The target is a DUF86 domain-containing protein from the Bacteroidota/Chlorobiota group.

Target sequence: MGKNIEKTKFKEYAKEIVDMLERAKSRLIFSYNKVADFINSETDFDDDQLEIIESMCSRFARLNDILLQKAFRFLDIYELNGYDFSVPHRINMAMKRKLIDDELEFKYIRELRNEIAHNYATDYYIELFKEIYKYTPKLLEIVDKTKQYIRKKIIGE

Starting minibinder sequence: SRLEEIRRQYAEESPRFERLLAAFEEAVAAGEVDLSEEEAVARSLIDAVDAAIEALLQEDSYDQELLRALIALSRRIADAYDDFEDLQRRRQ

A model of the two together, with the target as the first chain:
Amino acid sequence: MGKNIEKTKFKEYAKEIVDMLERAKSRLIFSYNKVADFINSETDFDDDQLEIIESMCSRFARLNDILLQKAFRFLDIYELNGYDFSVPHRINMAMKRKLIDDELEFKYIRELRNEIAHNYATDYYIELFKEIYKYTPKLLEIVDKTKQYIRKKIIGE
Amino acid sequence: SRLEEIRRQYAEESPRFERLLAAFEEAVAAGEVDLSEEEAVARSLIDAVDAAIEALLQEDSYDQELLRALIALSRRIADAYDDFEDLQRRRQ
């Protein structure tokens, strides 16, 4: 049985997933820090500020997608839980792995991500922008826990 | 075997994948304004590449060269999306 060979192939993809998460996290942090300069002191935003906010929102959505669509699926496949790849199952397994500590909060983060996809091109919602800003630190925390889990459990670091 | 089928599908599809991905990369680099069709193609390519990787991970046997080629495609598509996102912001 090729158990050592099987673990080697999982390590190959695990390293790529960790790299994708780290890159997307770094891009989000860059935009988040720029938005921090004005998000709480403004009641309206000029075009330059809106461009920076839109960058943060796009990067929030991108990081969310990598986390849910690649990292959580990969962990389910690795641990032989991969017979049910539904979003509710992936969230339940992430809870069991202690990557997410508040299911309702993560579902809300996912709702914020979905709102970006539906409304991004047509409207500027100040409240949506502020909510994405508010929950970005929590998304980053979940990403960090997920990277550490993959490194420890699969890569062996 | 399933591994041989994955290898065959990759050999058959990879030239097409490379042409479509190169077209997306070129359109992004050229600053094209409406890339919605090209984006949909790139998303379909990501889904296909990820599905192939997942299938390969679930096989008993291991093809390191194929796995690395698929991972490289996945990375290249991700990079193109990052460039696309950067372009969208600059257009205001």

All structures and effects on binding described here come from computation, not from experiment.

## Round 1: Leu56Ile and Ser74Ala

The starting design is the first baseline. In its second helix, the backbone of Leu56 hydrogen-bonds to target Lys9; in its third, Ser74 grazes target Met20 and Lys70. With Leu56Ile and Ser74Ala, the binder is predicted to underperform the baseline by a wide margin. It cannot be placed reliably on the target, and the modest original contacts do not explain why.

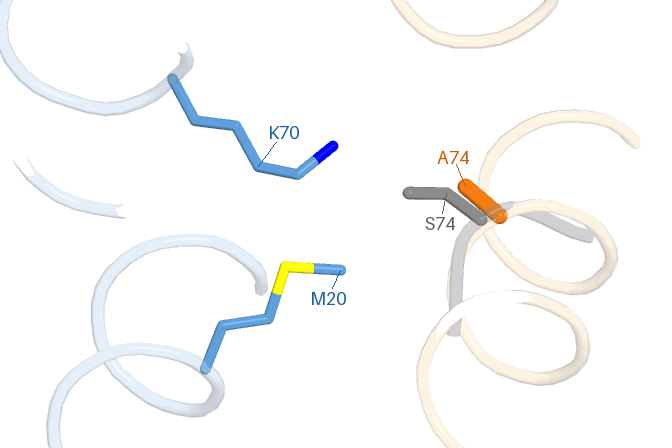
Ser74Ala near target Met20 and Lys70, with the variant superposed on the baseline pose (old side chain gray, new one orange, target residues blue). Here and below, any dashes link polar atoms that lie close in one sampled model; a bond that most other predictions lack is treated as absent in the text.

## Round 2: Leu56Gln and Asp79Glu

Leu56Gln revisits the residue bonded to target Lys9, while Asp79Glu lengthens a helix 3 side chain that forms a salt bridge with target Arg23. The pair sharply reduces predicted affinity, again leaving the binding geometry uncertain. Both rounds remove Leu56, which suggests that it matters, but neither tests it alone.

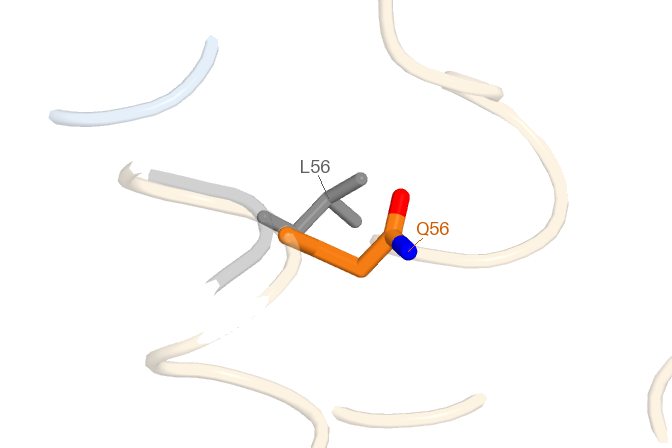
Leu56Gln, with no target residue near enough to be drawn.

## Round 3: Arg68Lys

Arg68, in binder helix 3, forms a salt bridge with target Glu12. Carrying Arg68Lys, the binder is expected to bind like the baseline, which is retained. Lysine rests against Glu12 without the bridge, and binder Tyr62 loses contact with target Thr8. Keeping a positive charge near Glu12 may be sufficient.

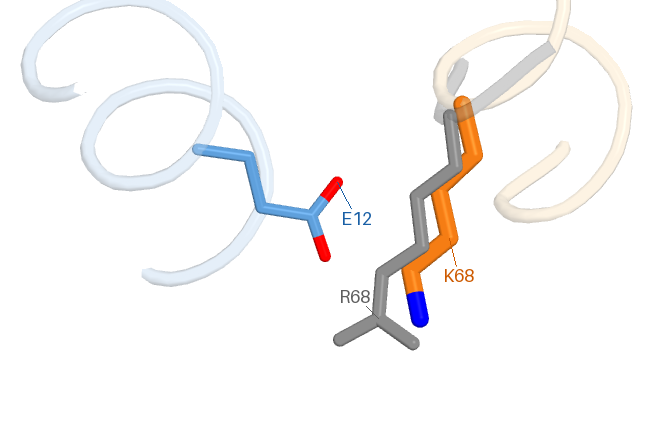
Arg68Lys beside target Glu12.

## Round 4: Asp60Asn

Asp60, in the loop between binder helices 2 and 3, only brushes target Met1. Under Asp60Asn, computed affinity hardly moves. Asparagine makes an equally marginal contact with target Glu6, so the charge here probably contributes little.

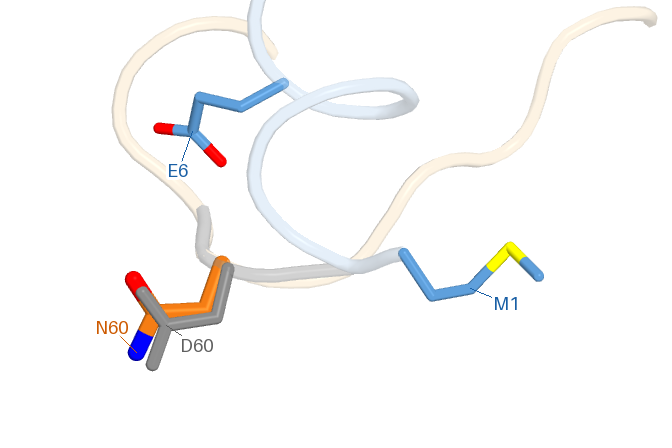
Asp60Asn with target Met1 and Glu6.

## Round 5: Leu57Met and Arg68Val

Leu57, in binder helix 2, nestles against target Lys9, Phe10, Tyr13 and Phe74, and its backbone hydrogen-bonds to Lys9. Arg68 pairs with target Glu12. A binder with Leu57Met and Arg68Val falls far below the baseline in predicted binding.

Methionine keeps the other contacts but loses Phe74, and valine scarcely reaches Glu12. Binder Gln58 and Tyr62 also disengage from target Ile77 and Thr8, respectively. A looser fit in the aromatic patch, the lost charge, or both could be responsible.

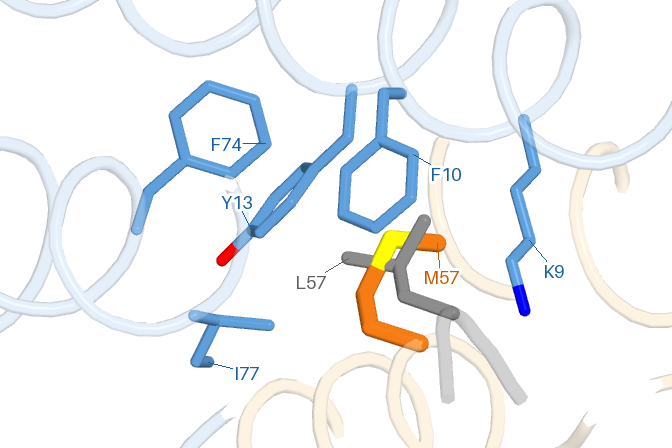
Leu57Met among target Lys9, Phe10, Tyr13, Phe74 and Ile77.

## Round 6: Ile71Leu

Ile71, in binder helix 3, lies against target Glu12, Tyr13 and Glu16. The Ile71Leu replacement is roughly neutral for modelled affinity. Leucine keeps Glu12 and Tyr13 but not Glu16, and a few other contacts lapse, including the bond from binder Leu56 to target Lys9. Either aliphatic shape seems adequate for covering Tyr13.

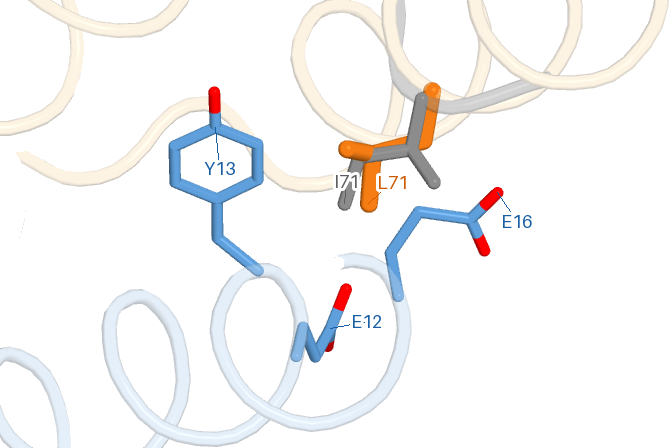
Ile71Leu with target Glu12, Tyr13 and Glu16.

## Round 7: Asp82Pro

Asp82, in binder helix 3, forms salt bridges with target Arg23, Arg27 and Arg62, and also meets Arg27 through packing and a backbone hydrogen bond. Carrying Asp82Pro, the binder is predicted to bind far worse than the baseline. No dependable bound arrangement emerges. Proline removes the charge facing this arginine cluster and lacks the backbone NH that a helix needs, so both effects probably contribute.

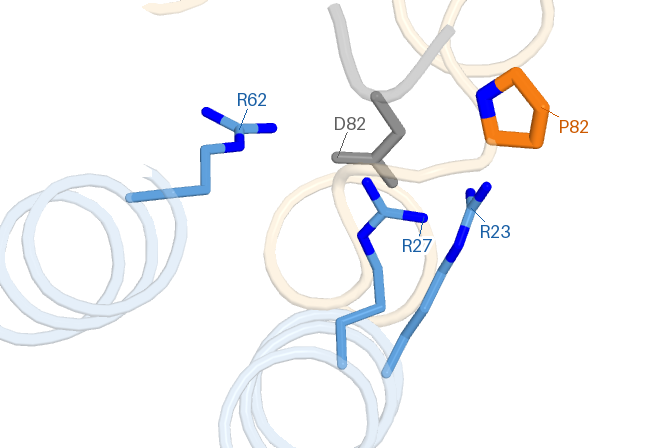
Asp82Pro, superposed on the baseline pose, with target Arg23, Arg27 and Arg62.

## Round 8: Gln58Met

Gln58, near the end of binder helix 2, leans on target Ile77. Under Gln58Met, expected affinity stays about level. Methionine keeps Ile77 and adds target Phe85, but the extra nonpolar contact brings no evident benefit and is not carried forward.

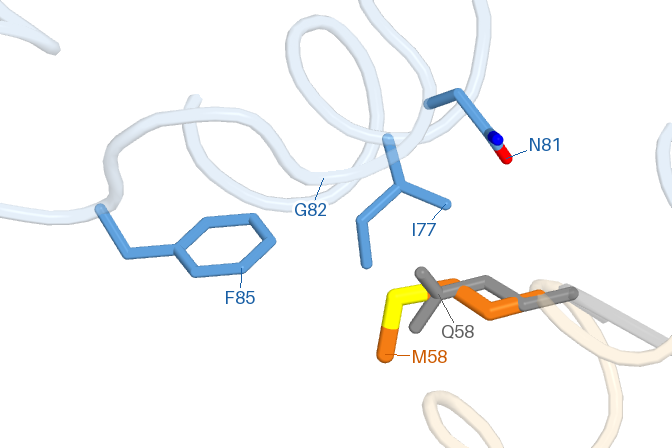
Gln58Met with target Ile77, Asn81, Gly82 and Phe85.

## Round 9: Ser61Arg

Ser61, in the binder loop after helix 2, has only glancing contact with target Lys9. The Ser61Arg variant roughly matches the baseline in predicted binding. Arginine stays just as peripheral, which probably explains why its size and charge are tolerated.

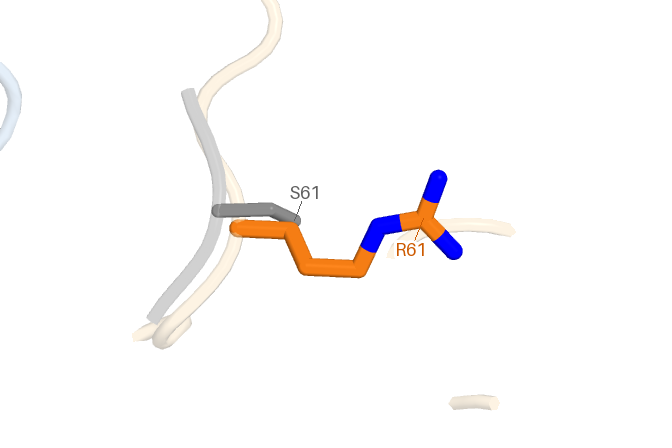
Ser61Arg, with no target residue within drawing range.

## Round 10: Glu54Asn and Asp82Gln

Glu54, in binder helix 2, forms a salt bridge with target Arg73 and contacts Ile77, while Asp82 engages the target's arginine cluster. Together, Glu54Asn and Asp82Gln reduce computed affinity.

Both residues lose their salt bridges, leaving asparagine against Ile77 and glutamine against Arg27. Binder Gln58 shifts from target Ile77 to Gly82. The lost charge at binder position 82 is a plausible cause, consistent with round 7, although the replacements are not tested separately.

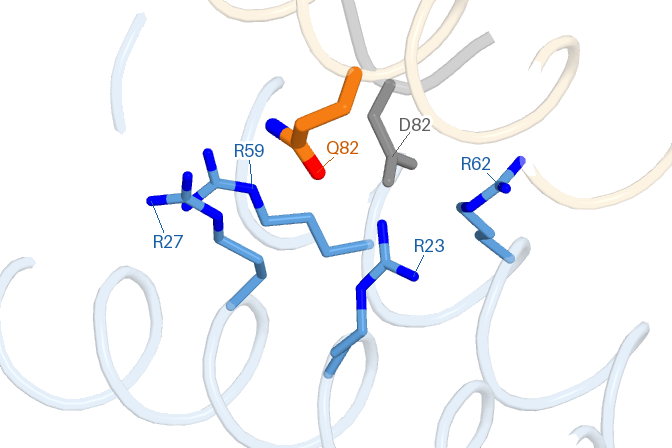
Asp82Gln facing target Arg23, Arg27, Arg59 and Arg62.

## Round 11: Tyr62Met and Gln92Leu

Binder loop residue Tyr62 covers target Ile5, Thr8 and Lys9, and the C-terminal Gln92 skims target Glu51 and Glu54. Carrying Tyr62Met and Gln92Leu, the binder is expected to bind much like the baseline.

Methionine keeps only Lys9, and leucine has no persistent partner. Binder Tyr81 gains contact with target Arg62, while Leu56 loses its bond to target Lys9. The ring at binder position 62 appears dispensable, unless the other changes offset its loss.

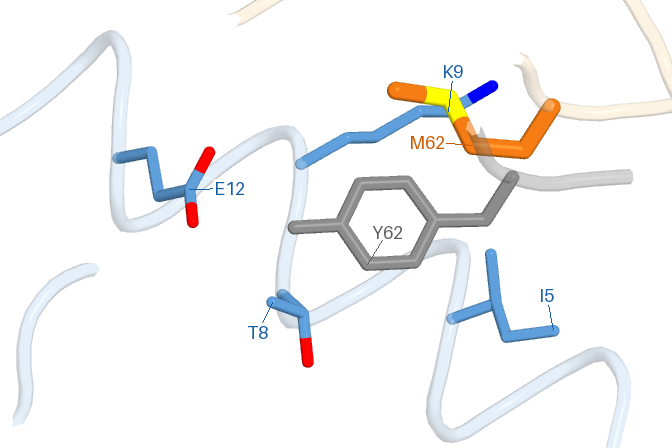
Tyr62Met with target Ile5, Thr8, Lys9 and Glu12.

## Round 12: Arg68Phe

Binder Arg68 supplies the salt bridge to target Glu12. Under Arg68Phe, predicted affinity moves downward. The ring lies against Glu12 but cannot complement its charge. Elsewhere, binder Glu54 gains packing with target Arg73, and Gln58 leaves target Ile77. Since lysine is tolerated at position 68, the missing positive charge is the likely reason.

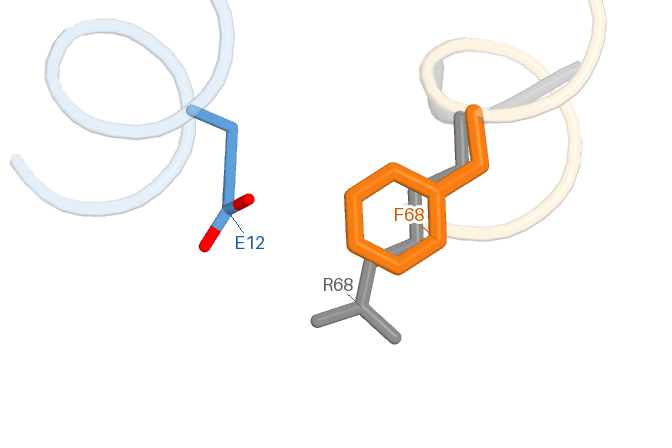
Arg68Phe beside target Glu12.

## Round 13: Tyr81Phe and Gln92Arg

Tyr81, in binder helix 3, has no stable target contact, and Gln92 lightly touches target Glu51 and Glu54. With Tyr81Phe and Gln92Arg, the binder outperforms the baseline in modelled binding and becomes the new baseline.

Phenylalanine just reaches target Arg62. Arginine lies along both target glutamates and forms a salt bridge with Glu54. A positive terminus beside this acidic patch could explain the gain, but neither replacement can be credited alone.

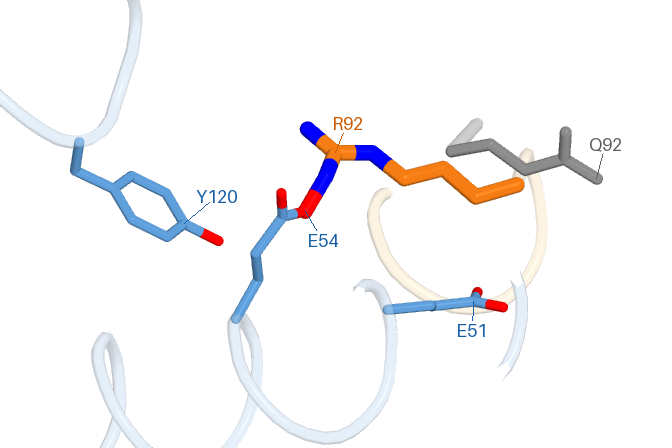
Gln92Arg with target Glu51, Glu54 and Tyr120.

## Round 14: Glu54Ala

Binder Glu54 bridges to target Arg73 and rests on Ile77. The Glu54Ala replacement enhances predicted affinity and joins the baseline.

Alanine sits against Arg73 with no salt bridge. Binder Gln58 now contacts target Asp84 and hydrogen-bonds to its backbone, while binder Gln64 loses a hydrogen bond to target Glu12. The small, helix-favoring side chain may let helix 2 settle closer to the target loop. The result also points toward Asp82Gln as the cause in round 10, although asparagine need not behave like alanine.

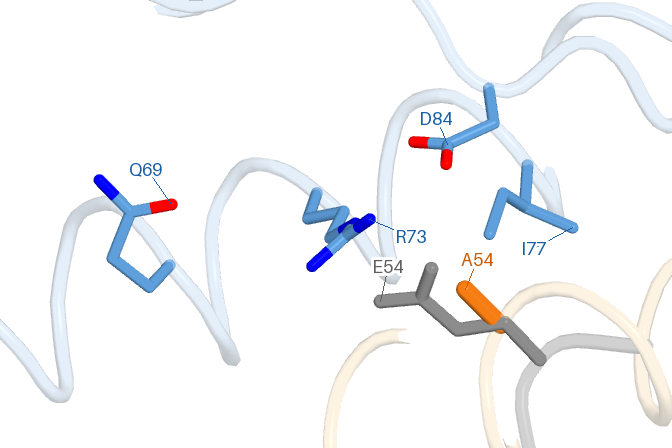
Glu54Ala with target Gln69, Arg73, Ile77 and Asp84.

## Round 15: Gln58Glu and Ile71Leu

In this baseline, binder Gln58 contacts target Gly82 and Asp84 and bonds to the Asp84 backbone, while Ile71 meets target Tyr13 and Glu16. Carrying Gln58Glu and Ile71Leu, the binder is predicted to bind worse than the baseline.

Glutamate keeps those loop contacts and adds target Tyr83, but puts a negative charge beside Asp84. Leucine retains only Tyr13. Binder Arg75 loses its bridge to target Asp19, and binder Arg43 approaches target Arg113. Because Ile71Leu alone is neutral on the earlier baseline, repulsion from Asp84 is the likelier cause.

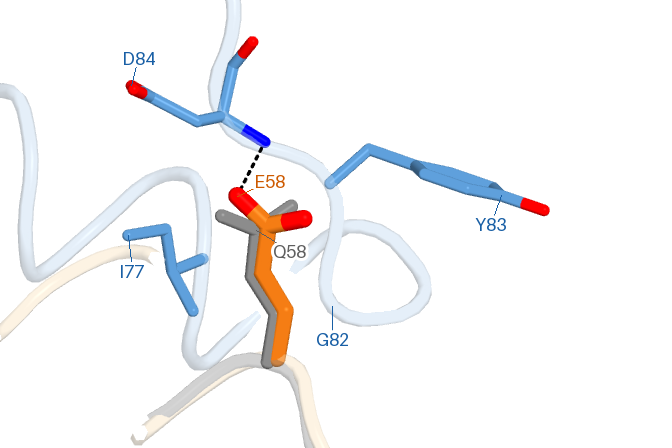
Gln58Glu with target Ile77, Gly82, Tyr83 and Asp84.

## Final design

The best design comes from round 14 and carries Glu54Ala, Tyr81Phe and Gln92Arg. It is predicted to bind far better than the starting design, with a confidently modelled interface.

Final sequence: SRLEEIRRQYAEESPRFERLLAAFEEAVAAGEVDLSEEEAVARSLIDAVDAAIAALLQEDSYDQELLRALIALSRRIADAFDDFEDLQRRRR

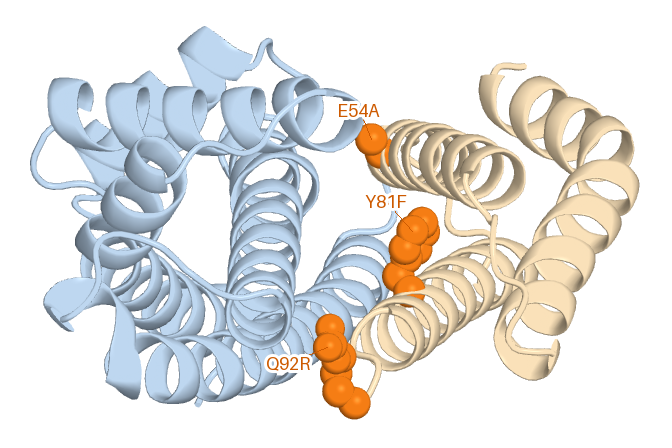
The final complex, with the target pale blue, the binder pale orange and the replaced side chains as orange spheres.

## What the predictions favor

The predictions favor aliphatic side chains at binder positions 53, 57 and 71 around target Tyr13, with Leu57 also reaching Phe10 and Phe74. Target Lys9 is held by backbone hydrogen bonds from binder Leu57 and Glu59.

Elsewhere, the favored binder complements the target's charges. Asp82, Glu85 and Asp86 face the target cluster of Arg23, Arg27, Arg59 and Arg62, and Asp50 pairs with target Lys70. Position 68 needs a positive side chain opposite target Glu12, and Arg75 pairs with target Glu16 and Asp19. Position 54 is an exception, where alanine is preferred to a glutamate bridging target Arg73.

Phe81, which contacts target Arg62, and Arg92 are supported only as a pair, and the Arg92 salt bridge is not among the final model's main contacts. Loop positions 60 and 61 tolerate the replacements tried.

The predictions argue against proline at binder position 82 and phenylalanine at 68. Less directly, they also discourage replacing Leu56 or Leu57, neutralizing Asp82, or placing an acid at position 58 beside target Asp84.